Designing a minibinder against a Chitinophaga 2'-5' RNA ligase superfamily protein

Our target was a protein of the 2'-5' RNA ligase superfamily, from Chitinophaga. Its binding site spanned strands, loops and parts of helices, mixing histidines and threonines with aromatic and positively charged side chains.

Here is the target sequence: MDPLPSLIVTLQMDDAAQAFFNAQRVRYYPAYANRVAAHLTLFHYLPENQSVVRATLAAQAAMPVFDLEVTGLFNMGKGLAYTLQSNVLAQWHKNLQQSLAPWLIPRDRQPLWPHVTIQQRVTTYKATQLQRQLEQDFQPFTVQAMGICGWHYQQGAWTAAGAWAFGKKQA

And here is the starting binder, 72 residues long: SFDDLSAEEKPAELQRLIEENGGEPSLEIHALVVYVGADDPELAELAREYGIPVDFDPDSFTPAELAILKKL

Co-folded model of the target and the binder:
């Protein structure tokens, strides 16, 4: 009857990026449903009863910080997200998927589509209106990946369950 | 559509969809559970049996999952 432990894994972004996306959620995400900080999900479900999972995350965090480009908006039907792109992220995530392959659920085996959701649980009309509003002045901008965060889901919220920082580039 | 089903009907329909996919959770099933799932304890329990994270991130989808949800 006890559920298996699980770990949600997200990309840690720089503080300014995190603050920007959080503010977008405060403004556009219905308040009753806005229970989690803005995030870019890397893996939705990893088993906590397999210590090799955390060891692998720690080992793969041995890399420098890197940039992502925020490329635009994507209408999810009843919500809206910013899309992001980075060849470094794509290759790193693919390598991590290979290392974690025995433990991935099917959706975590798909190629990463990096995005940060700022609105959900609204009408399609409201999502489309926000998309049009934000696209009027949108310009691509750069954010920095700083590490990996792990979370446990508890009663509609996420509880911190680990963090693995990337290293700084050699100057 | 799945959204029109009562709370009592949803677990049986989810199980039917899983069984049509050979007993393995498809992307369709993951998308459905993520989209509708966490507030229904019976659906959550069924999803856990298939390894679907019902303690989930409702804010993360793949493009394939989104295409599937548009059909529902």
């Amino acid at each position: 009857m006890d559920p298996l432990p699980s770990l949600i894994v997200t990309l840690q972004m720089d503080d300014a990026a995190q603050a920007f996306f959080n503010a977008q959620r405060v403004r556009y995400y219905p308040a009753y449903a806005n229970r989690v900080a803005a995030h870019l999900t890397l893996f939705h479900y990893l088993p906590e009863n397999q210590s090799v999972v955390r060891a692998t995350l720690a080992a793969q965090a041995a890399m420098p910080v890197f940039d992502l480009e925020v490329t635009g908006l994507f209408n999810m039907g009843k919500g809206l997200a910013y899309t992001l792109q980075s060849n470094v992220l794509a290759q790193w995530h693919k390598n991590l998927q290979q290392s974690l392959a025995p433990w991935l659920i099917p959706r975590d085996r798909q190629p990463l589509w990096p995005h940060v959701t700022i609105q959900q649980r609204v009408t399609t009309y409201k999502a489309t209106q926000l998309q049009r509003q934000l696209e009027q002045d949108f310009q691509p901008f750069t954010v920095q990946a700083m590490g990996i965060c792990g979370w446990h889901y508890q009663q509609g919220a996420w509880t911190a369950a680990g963090a693995w920082a990337f290293g700084k580039k050699q100057a | 559509s799945f959204d029109d089903l009562s709370a009592e009907e949803k677990p049986a329909e989810l199980q039917r969809l899983i069984e049509e996919n050979g007993g393995e959770p498809s992307l369709e099933i993951h998308a459905l559970v993520v989209y509708v799932g966490a507030d229904d304890p019976e659906l959550a329990e069924l999803a856990r049996e298939y390894g679907i994270p019902v303690d989930f991130d409702p804010d993360s989808f793949t493009p394939a999952e989104l295409a599937i949800l548009k059909k529902l």

All the structures and outcomes that follow were predicted by computer, not measured. Each step mutated the parent sequence, meaning the best design up to that point.

Step 1. With His30Asp/Tyr35Glu, the binder was predicted to hold more loosely than the parent sequence. Binder His30, in helix 2, had rested against target Ile105, Pro106 and Arg107, while Tyr35 only grazed the target. The variant could not be placed reliably, but a carboxylate may have suited that partly nonpolar patch poorly.

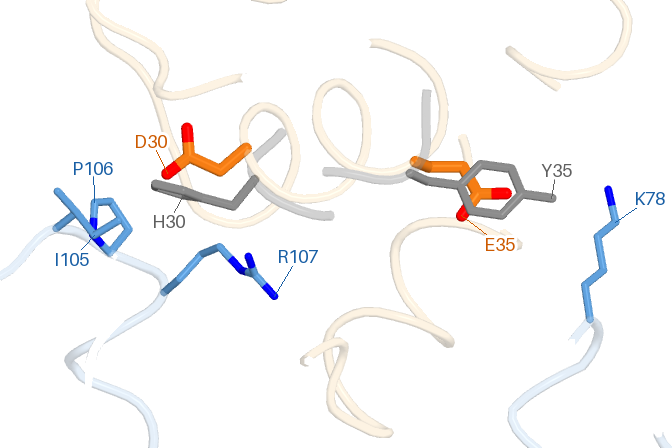
His30Asp/Tyr35Glu is shown near target Lys78, Ile105, Pro106 and Arg107, with old side chains gray, new ones orange and target residues blue. Dashes in these pictures mark polar contacts in a single prediction; the text follows the consensus of the predictions, so the two can differ.

Step 2. The predicted effect of Tyr35Ser/Ser60Asn was a reduction in binding. Binder Ser60, in a loop, had nestled against target Thr41 and hydrogen-bonded to His44. No dependable complex emerged; perhaps asparagine was too large there, though its effect could not be separated from that of Tyr35Ser.

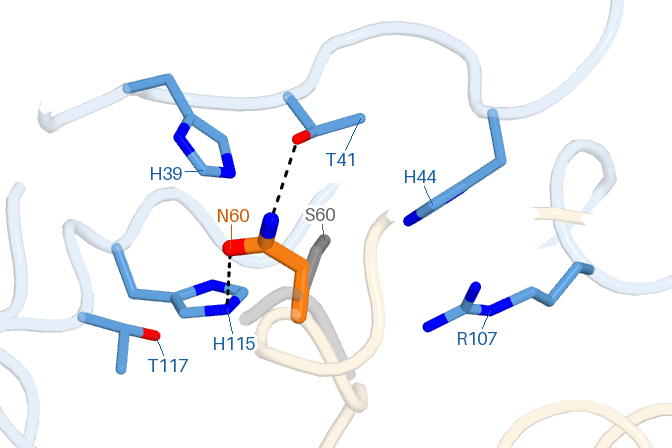
Ser60Asn is shown with target Thr41, His44 and Arg107.

Step 3. Carrying Glu24Asp/Asp59Glu, the modelled complex appeared less stable than the parent's. Binder Glu24 had no lasting partner, but Asp59 had formed a salt bridge with target Arg25 and a hydrogen bond with Tyr29, lying against His39 and Thr117. The new arrangement was uncertain, but since both mutations preserved charge, side-chain length probably mattered.

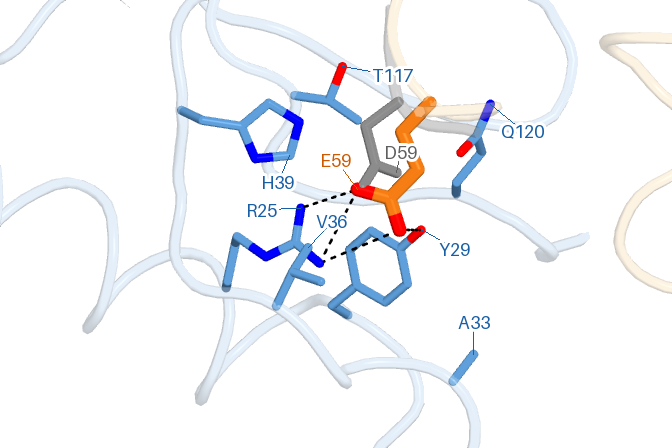
Asp59Glu is shown with target Arg25, Tyr29, His39 and Thr117.

Step 4. His30Leu/Phe56Trp appeared highly beneficial to predicted binding, and this variant became the parent sequence. Binder Leu30 lay against target Pro106 and Arg107, as histidine had. Where Phe56 had merely brushed the target, Trp56 leaned on its Tyr153 and made a backbone hydrogen bond to its Trp158. Binder Glu24 also gained a salt bridge to target Arg109. Better nonpolar packing was a plausible reason, but neither mutation was tested alone.

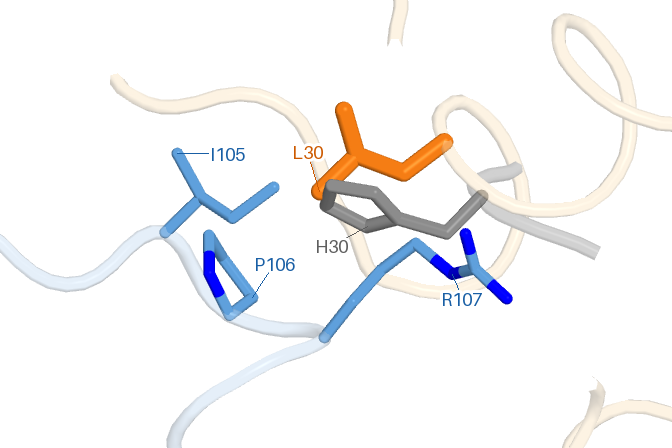
His30Leu is shown with target Ile105, Pro106 and Arg107.

Step 5. With Pro25Met/Leu30Gln/Asp59Met/Pro63Met, binding was expected to be far looser than the parent's, and no clear placement was found. Methionine could not reproduce the salt bridge from binder Asp59 to target Arg25. The packing of binder Leu30 against target Pro106, and of binder Pro63 against target Trp113, may also have suffered.

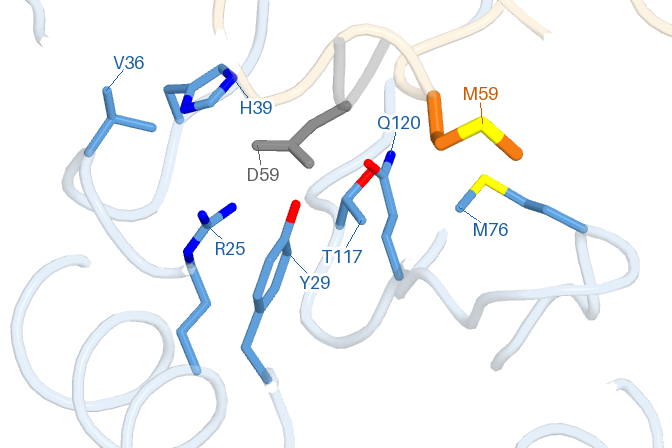
Asp59Met is shown with target Arg25, Tyr29 and His39.

Step 6. The computed effect of Asp39Ser/Asp57Glu/Phe61Leu/Thr62Ile was a large reduction in binding. In the parent, Asp39 had paired with target Arg121, Asp57 had hydrogen-bonded to target His39 and Thr41, Phe61 had touched target Met76, and Thr62 had hydrogen-bonded to target Gln110. With so much disturbed and no trustworthy structure, no single cause stood out.

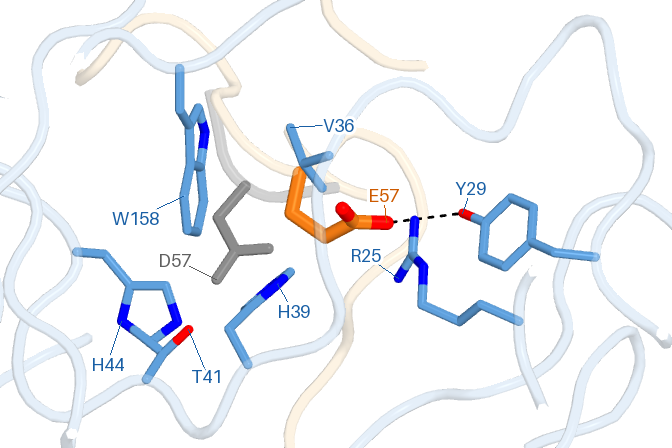
Asp57Glu is shown with target His39, Thr41 and Trp158.

Step 7. Carrying Leu32Ile/Ala38Glu, the complex was predicted to be less stable. Binder position 32 had no regular contact before or after. Glu38 formed a salt bridge with target Arg121, which alanine had hardly reached, but binder Asp39 stopped packing against that arginine and Glu24 lost its bridge to target Arg109. The new pairing may not have repaid those losses.

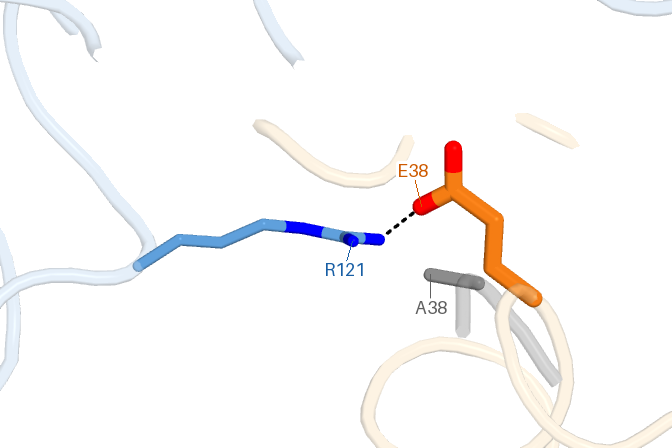
Ala38Glu is shown with target Arg121.

Step 8. Leu27Pro/Leu30His/Asp39Gly/Trp56Phe appeared strongly detrimental to predicted binding. Binder positions 27, 30 and 56 kept their partners, but Gly39 gave up the salt bridge to target Arg121. Polar links to target Arg109 and Gln110 also went, although binder Leu66 gained packing against target Phe74 and Trp113. The lost polar contacts may have contributed, as may undoing both mutations from step 4.

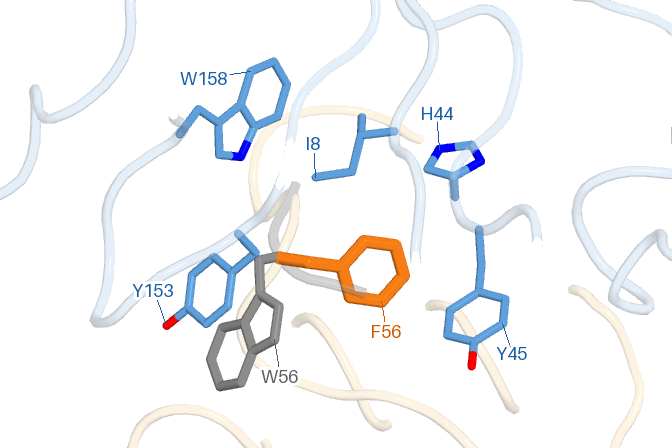
Trp56Phe is shown with target Tyr153 and Trp158.

Step 9. With Glu24Tyr/Pro53Ile/Trp56Lys/Pro58Ile, the binder was computed to be far looser, and its position was unresolved. The mutations removed the acid facing target Arg109, the proline against target Tyr45 and Ile105, and the aromatic ring against target Tyr153. Replacing both prolines may also have made the binder's loop more flexible.

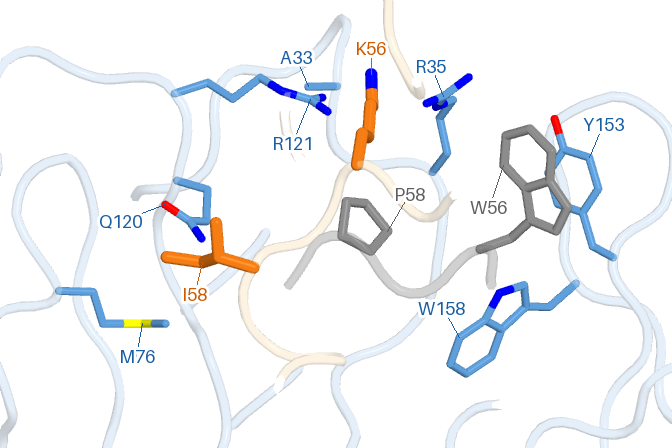
Trp56Lys/Pro58Ile is laid onto the earlier design's pose, near target Gln120, Arg121, Tyr153 and Trp158.

Step 10. The effect of Glu13Leu/Ala38Glu on predicted binding was a large reduction. Binder position 13, in helix 1, made no consistent contact either way. This time Glu38 hydrogen-bonded to target Tyr153, but the binder lost its salt bridge to Arg109 and packing against Arg121 and Met76. Those losses possibly outweighed the gain.

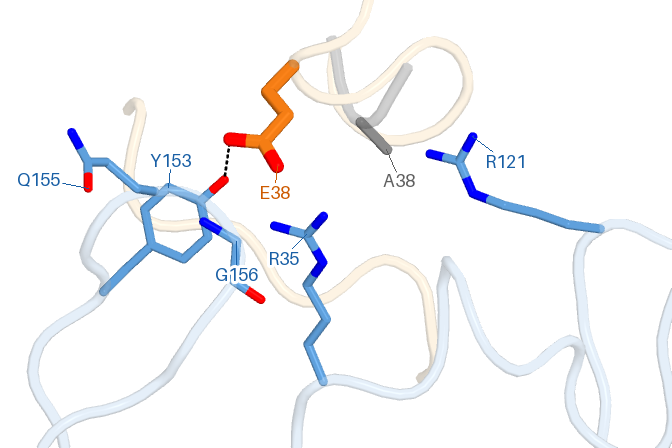
Ala38Glu is shown with target Arg35, Arg121 and Tyr153.

Step 11. Carrying Glu13Leu/Ala38Glu/Ala44Ile/Ala64Pro, the modelled complex appeared more stable, and all four mutations passed into the parent sequence. Binder Glu38 now formed a salt bridge with target Arg35, lay against Tyr153, and hydrogen-bonded to that tyrosine and the Gly156 backbone. Binder Val34 gained contact with target Arg107, while the bridge to target Arg109 and some packing against Arg121 and His39 were lost. Notice that only Ala44Ile/Ala64Pro separated this from step 10. Ile44 made no lasting contact and Pro64 just skimmed target Gln110, so the pair presumably acted indirectly, perhaps by adjusting helices 3 and 4.

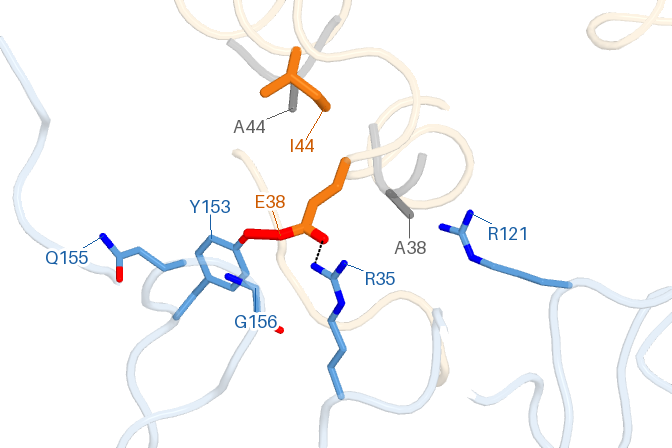
Ala38Glu/Ala44Ile is shown with target Arg35, Tyr153 and Gly156.

Step 12. Asp3Glu/Pro53Lys/Trp56Phe/Ser60Asp appeared very harmful to computed binding and gave no credible placement. Binder Ser60 had hydrogen-bonded to target Thr41 and His44, and aspartate, like asparagine earlier, may have crowded that spot. The other mutations altered the partners of target Lys78, Tyr45, Ile105 and Tyr153, and could have shared the blame.

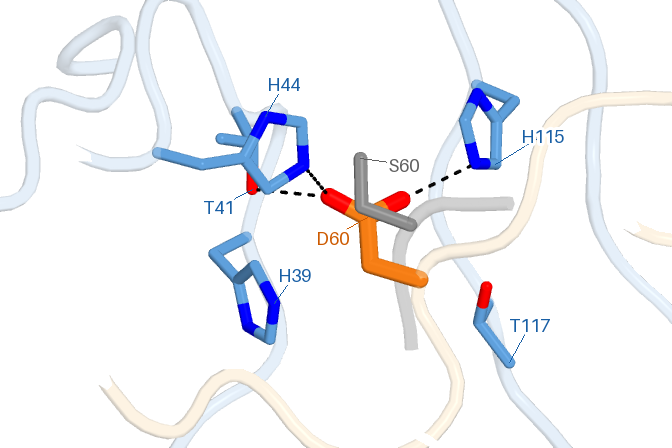
Ser60Asp is shown with target His39, Thr41 and His44.

Step 13. With Tyr35Lys/Lys70Ala, the binder was predicted to be far looser. Its Tyr35 had only brushed target Lys78 and Arg121, and neither Lys35 nor position 70 held a steady contact. Binder residues 57, 58 and 60 gained contacts, but Val34 left target Arg107 and Glu38 left target Tyr153. Every replacement of Tyr35 had accompanied a setback, so its ring may have supported neighbouring residues; its own contacts explained little.

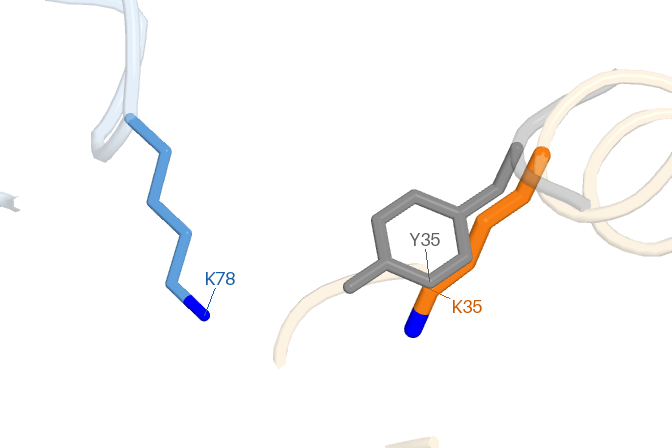
Tyr35Lys is shown with target Lys78.

Step 14. The expected effect of Leu27Tyr/Glu38Leu/Asp59Met/Pro64Ile was a steep reduction in binding, with no reliable complex to inspect. Nonpolar side chains replaced the binder acids paired with target Arg35 and Arg25, which probably cost those salt bridges. A bulkier tyrosine also replaced the leucine lying against target Arg107 and Gln110.

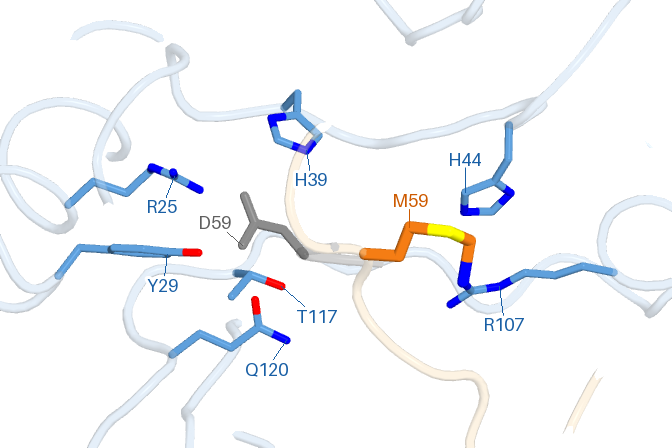
Asp59Met is shown with target Arg25, Tyr29 and Thr117.

Step 15. Carrying Leu32Ile/Glu45Ala, the modelled complex appeared about as stable as before, so the parent sequence stayed. Neither binder position engaged the target, with old or new side chains. Added packing against target Pro106, Tyr45 and His39 may have offset the contacts that binder Glu38 lost with target Tyr153 and Gly156.

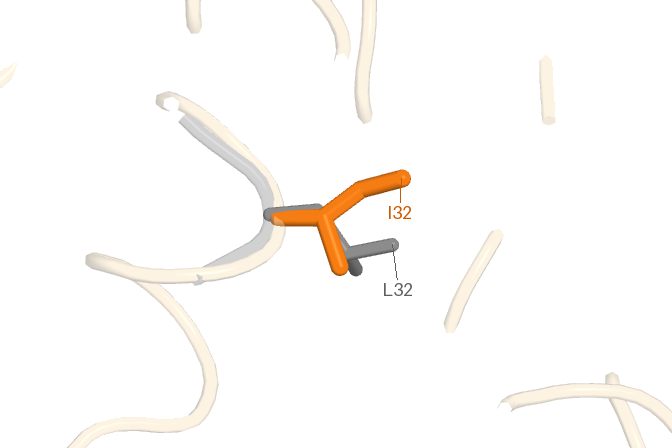
Leu32Ile is shown with no target residue close enough to draw.

The best design overall came from step 11. It carried Glu13Leu/His30Leu/Ala38Glu/Ala44Ile/Phe56Trp/Ala64Pro, had a confidently modelled interface, and was predicted to bind far better than the starting binder.

Here is its sequence: SFDDLSAEEKPALLQRLIEENGGEPSLEILALVVYVGEDDPELIELAREYGIPVDWDPDSFTPPELAILKKL

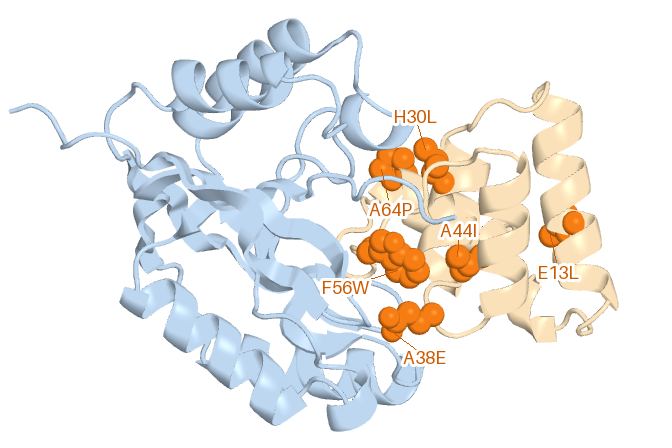
The whole final complex is shown with the target pale blue, the binder pale orange and side chains that differ from the start as orange spheres.

So what did this target want? The predictions favored a binder loop of short polar side chains: Asp57 for target His39 and Thr41, Asp59 for target Arg25 and Tyr29, and Ser60 for target Thr41 and His44. Around these they favored nonpolar packing, with Trp56 against target Tyr153, Pro53 against target Tyr45, and Leu27 and Leu30 around target Arg107. Binder Phe61, Pro63 and Leu66 covered the target patch of Phe74, Met76 and Trp113. Acids at binder positions 38 and 39 met target Arg35 and Arg121, although Glu38 was part of an improvement only alongside Ile44 and Pro64.

The predictions disfavored variants that lengthened or neutralized the loop's aspartates, enlarged Ser60, put polar residues at position 30, or replaced Tyr35, Pro53 or Trp56. Because mutations always came in groups, these were tendencies rather than isolated effects. Finally, a new salt bridge or hydrogen bond was not enough to improve predicted binding, and had to be weighed against what the rest of the interface gave up.